# A nanobody against a DUF5678 protein

The starting design is a 118-residue nanobody lying along the N-terminal tail and neighbouring strands of its target, a DUF5678 domain-containing protein from Anaerolineae (possibly just one domain of it).

Target: MDEIPDSPPSTDLSPYLNRWIAIVRGRVVGVGLTAEQAERAAKRVRPKEKASVAFVDGAGKVVEKGQ

Starting nanobody: QVQLQESGGGLVQAGGSLRLSCAGSGRTFLINQMAWFRQAPGKEREFVSSIRLDNGKTVYRDSVKGRFTIARDNAANAVYLQMNSLKPEDTAVYYCAARLILTGKTYWGQGTQVTVSS

A model of the two together, with the target as the first chain:
């Protein structure tokens, strides 16, 4: 099977349902009710890094159009 | 929704070197790990090397340790594989892969042929 060794497990998105998440290198570093809130939360943790934002829908799917 | 494109493959004599590149496009901000796999004719595809983008940790197949180096481009969504001291046994199609832990998906490139002649 084509598995990458020593991979971290898939992220549980249940805490983020119907929320915006801010992402740096595939990791959630901020969350909020709006994209701006998620981005600001990420800025507090990673002030020198640019985060991308995405919405997590009620089914736990990351819905985003490339921002 | 990540697309990967490999480049840098070719024909090289044993003992030679090649550098493979893998460029990502699309929703690349979701990528956590990038990896190289290879598949020789009639064999199963096998892991070669990986790098975690969050911490830079690398993993290598034992048979390539000391000869191959995986590294990422800080400007983004790209990795390369420096292959030194190539052997005929390294002949294969090399595939780039990207893993997204937020969605549980792995995306694959189309592959690039590496042929090492004796």
């Amino acid at each position: 099977m084509d598995e990458i060794p020593d991979s971290p497990p898939s992220t549980d998105l249940s805490p983020y349902l119907n929320r915006w998440i801010a992402i740096v290198r595939g990791r959630v570093v901020g969350v909020g009710l709006t994209a701006e809130q998620a981005e600001r939360a990420a800025k507090r943790v990673r002030p020198k890094e640019k985060a991308s934002v995405a919405f997590v829908d009620g089914a736990g799917k990351v819905v985003e159009k490339g921002q | 929704q990540v697309q990967l494109q490999e480049s840098g493959g070719g024909l090289v004599q044993a003992g030679g070197s090649l550098r493979l590149s893998c460029a990502g496009s699309g929703r690349t901000f979701l990528i956590n790990q990038m990896a190289w796999f290879r598949q020789a004719p009639g064999k199963e595809r096998e892991f070669v090397s990986s790098i975690r983008l969050d911490n830079g940790k690398t993993v290598y197949r034992d048979s390539v340790k000391g000869r191959f180096t995986i590294a990422r481009d800080n400007a983004a969504n790209a990795v390369y594989l420096q292959m030194n001291s190539l052997k005929p046994e390294d002949t294969a199609v090399y595939y780039c892969a990207a893993r997204l832990i937020l969605t549980g998906k792995t995306y694959w490139g189309q592959g690039t042929q590496v042929t090492v002649s004796s």

Binder F37, R45, F47 and W108 meet the target's tail between D2 and P5. CDR1 reaches target I23 and E64, CDR2 lies beside target R25 and R27, and CDR3 runs past target P8, S10 and T11. Numbering is sequential along each chain, not by an antibody scheme.

All structures and binding effects here are predicted, not measured. Each variant is compared with the parent, the best design up to that point, and every mutation is in the binder.

## CDR1 and the target's strands

Binder F29 packs on target I23, S52 and E64, and shares a backbone hydrogen bond with target G26. Is F29L likely to strengthen binding?

Result: No, it probably weakens it. The variant has no reliably modelled pose. Leucine is hydrophobic too, but may lack the reach and flat face needed here.

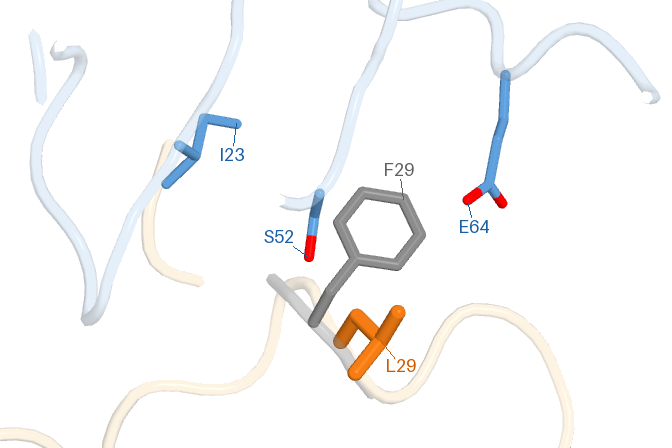
F29L is shown with target I23, S52 and E64; in the close-ups, the old side chain is gray, the new one orange and target residues blue. Here and below, any dashes link polar atoms that lie close in one sampled model; some don't hold up in repeat predictions, and the text doesn't count them.

Binder I31 only grazes target R25 and G26. What is the expected affinity change for I31S?

Result: A decrease, with no dependable placement on the target. Such faint contacts do not explain the loss, though isoleucine may help shape CDR1.

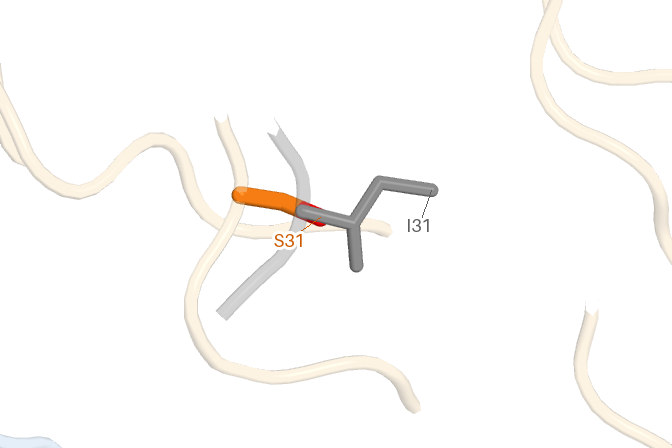
I31S is shown, with no target residue near enough to draw.

Back at binder F29, with its ring against target I23, S52 and E64, does F29Y reduce predicted binding?

Result: No, binding is predicted to hold, and the parent stays. Y29 keeps target I23 and S52 but gives up E64 and the G26 hydrogen bond. Alongside F29L, this suggests that the aromatic ring is what counts.

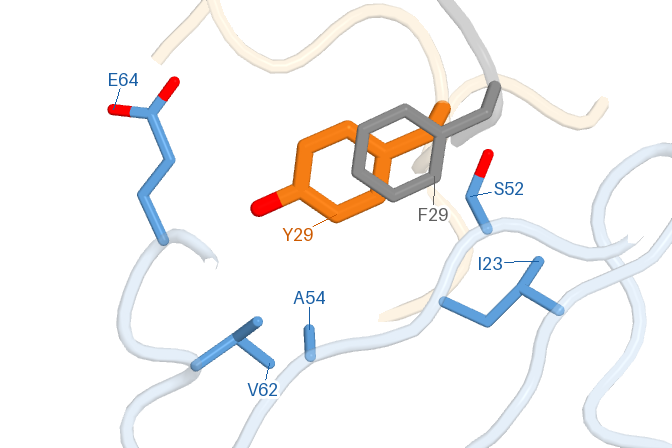
F29Y is shown with target I23, S52, A54, V62 and E64.

## The target's N-terminal tail

Binder S50, in CDR2, brushes target I4 and P5. If we swap in S50N, is the binder expected to hold on any differently?

Result: Yes, it is predicted to hold on better, and this variant becomes the parent. N50 packs on target I4, and binder R45 gains a backbone hydrogen bond with target M1. The longer side chain probably closes a gap beside the tail.

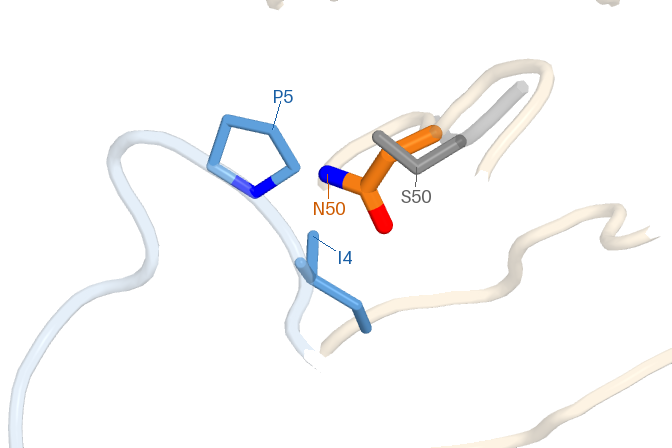
S50N is shown with target I4 and P5.

Binder T106, in CDR3, has no lasting contact with the target. Rate the predicted effect of T106L: helps, hurts or neutral?

Result: It hurts badly in the prediction, and no convincing pose emerges. With no threonine contact to lose, the interface offers no explanation.

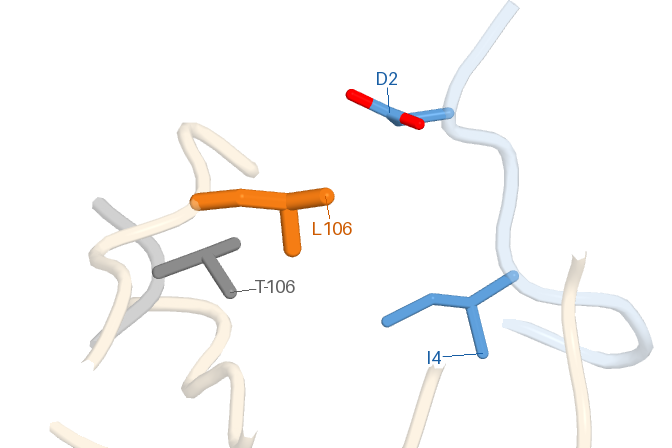
T106L is shown with target D2 and I4.

## The tip of CDR3

Binder L102 rests on target T11, I23 and G26. Is L102F likely to strengthen binding?

Result: Yes, likely, and it joins S50N in the parent. F102 packs on target T11, L13, Y16, I21, V28 and V62, a largely hydrophobic patch spanning loop, helix and strands. The larger ring seems to fill a space that leucine does not reach. Binder F29 also gains target V62, though it loses its hydrogen bond with target G26.

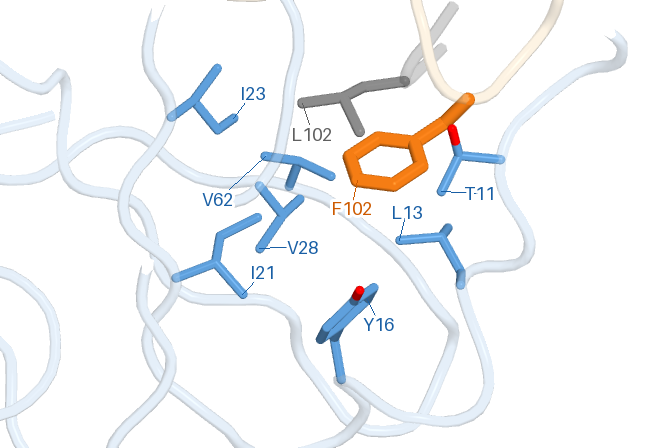
L102F is shown with target T11, L13, Y16, I21, I23, V28 and V62.

Binder F102 now sits among target L13, Y16, I21 and their neighbours. What is the expected affinity change for F102K?

Result: A large decrease, leaving no trustworthy pose. Lysine probably fails both by removing the ring's packing and by bringing a charge into nonpolar surroundings, where shedding water is costly.

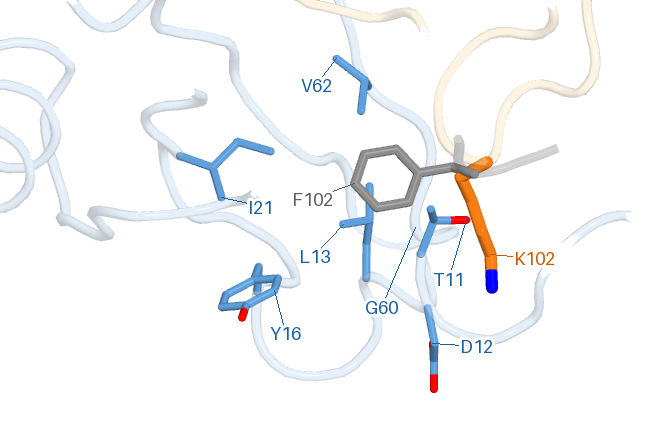
F102K is shown with target T11, D12, L13, Y16, I21, G60 and V62.

## CDR2 beside target R25

Binder L53 hydrogen-bonds to target R25 through its backbone. Does L53Y reduce predicted binding?

Result: Yes, predicted binding falls. Y53 makes only glancing contact with target R25, and binder D54 also loses its backbone hydrogen bond to that residue. A new salt bridge from binder R52 to target D6 does not make up for it. The bulky ring may push the loop out of position.

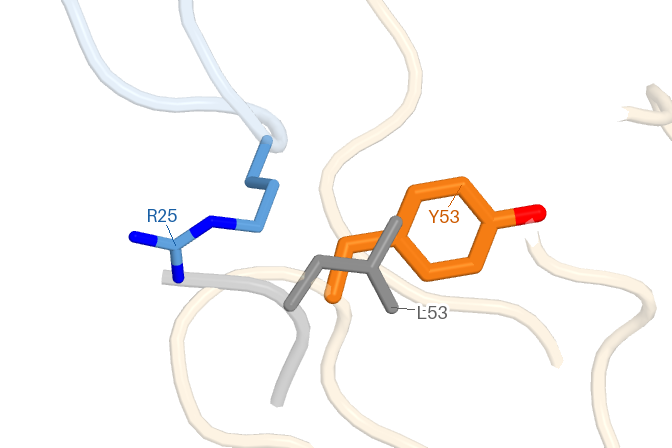
L53Y is shown with target R25.

Binder N55 lies at the fringe, just skimming target R25. If we swap in N55S, is the binder expected to hold on any differently?

Result: Not really; the predicted hold is much as before, and the parent is kept. S55 skims target R25 too, although packing is lost between binder V59 and target P5, and between binder I101 and target I23. Either small polar residue seems adequate at this edge.

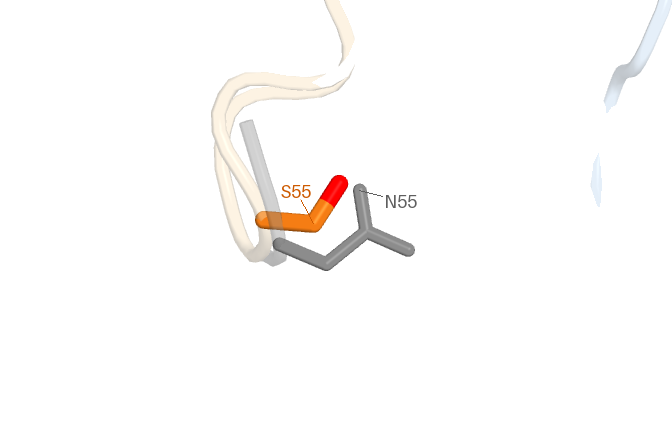
N55S is shown, with no target residue near enough to draw.

## The flanks of the interface

The parent now carries S50N/L102F, and binder T106 still makes no steady target contact. Rate the predicted effect of T106L here: helps, hurts or neutral?

Result: It helps in this prediction and is carried forward. L106 packs on target D2 and I4, adding nonpolar surface against the tail. Only L102F separates this variant from the earlier T106L one, so the ring may steady CDR3 enough for leucine to be useful. A mutation's effect can depend on its background.

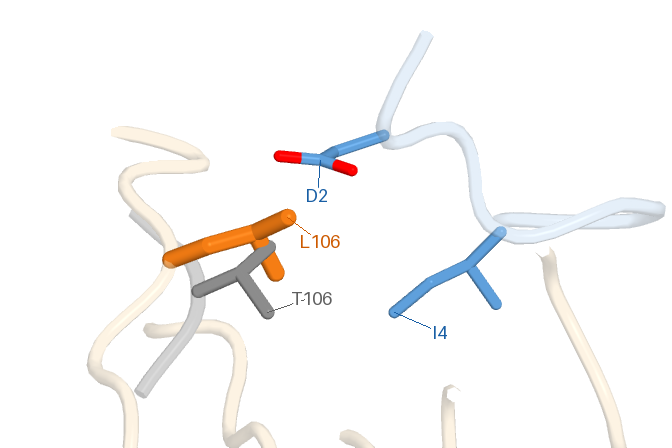
T106L is shown with target D2 and I4.

Binder R27, in CDR1, hydrogen-bonds to the backbone of target V62. Is R27Y likely to strengthen binding?

Result: No, it probably weakens it. Y27 packs on target V62 without the hydrogen bond, and binder D54 loses its backbone bond with target R25, although binder N50 gains one to target P5. Arginine's long, flexible donor seems better suited to this strand's backbone than a ring.

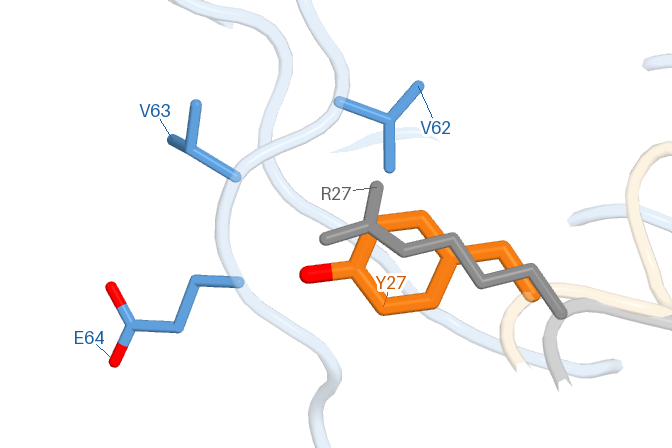
R27Y is shown with target V62, V63 and E64.

## CDR2 and CDR3 along the target's loops

Binder K57 has no steady contact in the parent, while binder I101 packs on target I23 and G26 and shares a backbone hydrogen bond with target T11. What is the expected affinity change for K57R/I101L?

Result: An increase, and both mutations enter the parent. L101 keeps the old contacts and adds packing on target T11, while R57 only brushes target D6. Binder N50 gains a hydrogen bond to the backbone of target P5, and binder L53 packs on and hydrogen-bonds to target R25. A closer fit of both loops may be the reason, but neither mutation can be credited alone.

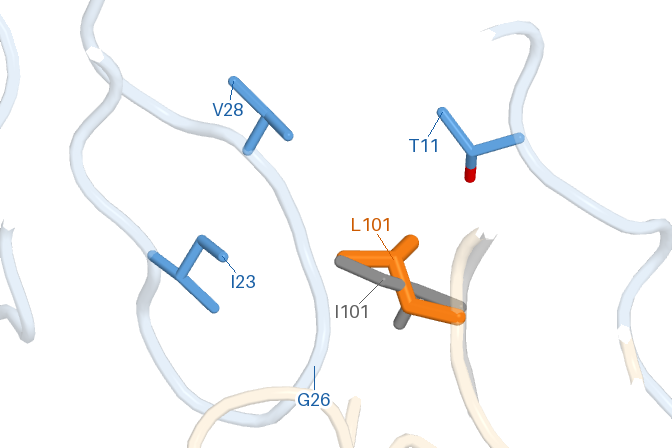
The I101L mutation is shown with target T11, I23, G26 and V28.

Binder R52 packs on target P8. Does R52G reduce predicted binding?

Result: Yes, the prediction shows a reduction. G52 has no lasting contact, binder V59 leaves target P5, and binder L101 leaves target I23, though binder D54 gains salt bridges with target R25 and R46. Glycine probably removes a platform for the proline and loosens CDR2.

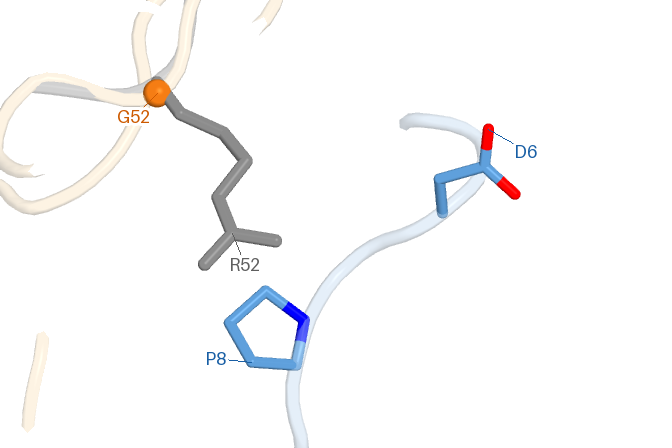
R52G is shown with target D6 and P8.

Binder L101 packs on target T11, I23 and G26 and keeps the backbone bond with T11. If we swap in L101P, is the binder expected to hold on any differently?

Result: Yes, it is predicted to lose much of its hold. P101 retains the hydrogen bond and touches target G26, but no longer packs on T11 or I23. Binder F29 also loses target V62. Proline's compact ring probably cannot span this surface, and its rigidity may distort CDR3.

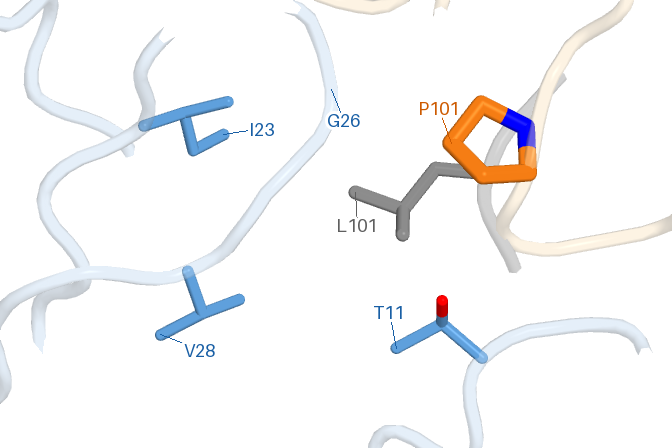
L101P is shown with target T11, I23, G26 and V28.

Binder T103 makes only faint contact with target S10. Rate the predicted effect of T103A: helps, hurts or neutral?

Result: It is predicted to hurt. A103 meets target S10 just as faintly, but neighbouring binder F102 loses its packing on target T11, Y16 and I21. Threonine may serve mainly to keep that ring in position.

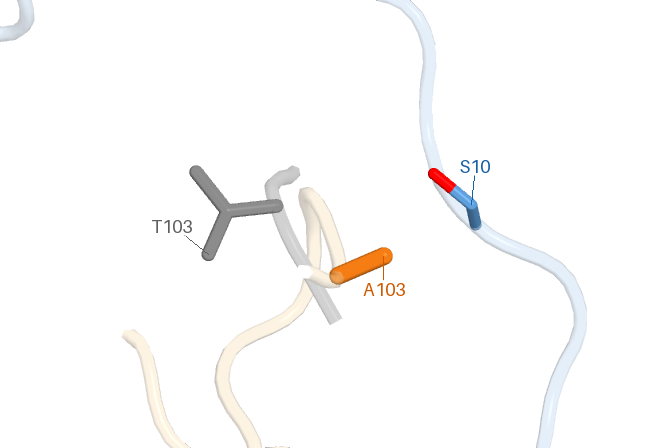
T103A is shown with target S10.

Binder V59 packs on target P5. Is V59L likely to strengthen binding?

Result: No, it is probably neutral, and the parent is unchanged. L59 packs on the same proline. Elsewhere, new packing on target E3 and I4 comes with the loss of binder Q33's packing on target S7 and binder N50's bond to target P5. Either aliphatic residue appears to suffice.

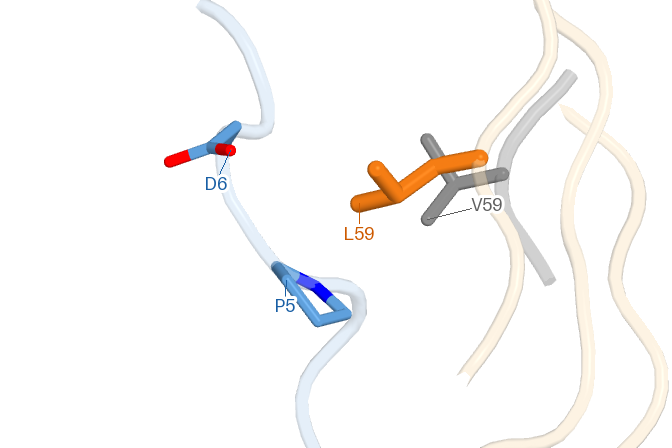
V59L is shown with target P5 and D6.

## What the target wants from a binder

The best design carries S50N/K57R/I101L/L102F/T106L. It has a confidently modelled interface and is predicted to bind far better than the starting nanobody.

Final nanobody: QVQLQESGGGLVQAGGSLRLSCAGSGRTFLINQMAWFRQAPGKEREFVSNIRLDNGRTVYRDSVKGRFTIARDNAANAVYLQMNSLKPEDTAVYYCAARLLFTGKLYWGQGTQVTVSS

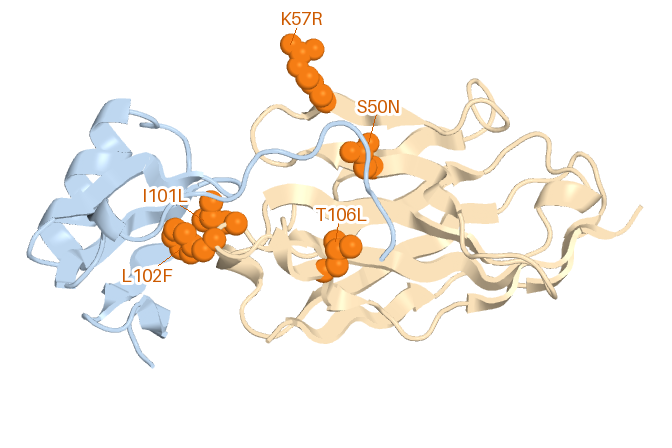
The final complex is shown with the target pale blue, the binder pale orange and side chains that differ from the start as orange spheres.

The predictions favor aromatic rings on the target's hydrophobic face: phenylalanine at binder 102 against target L13, Y16, I21, V28 and V62, and phenylalanine or tyrosine at binder 29 against target I23. Beside the CDR3 ring, they favor a branched hydrophobic residue at 101 and threonine at 103.

Along the tail, they favor asparagine at binder 50 for target I4 and P5, arginine at 52 for target P8, and valine or leucine at 59. Leucine at 106 is favored only with F102 present, and its own contacts are not steady in the final model. Binder F37, R45, F47 and W108 also line the tail but are untested.

Polar anchors worth keeping run from binder R27 to the backbone of target V62, and from the backbone of binder L53 and D54 to target R25. The predictions argue against lysine at binder 102, proline at 101, tyrosine at 27 or 53, and smaller side chains at 29, 31, 52 or 103, even where the original residue hardly meets the target.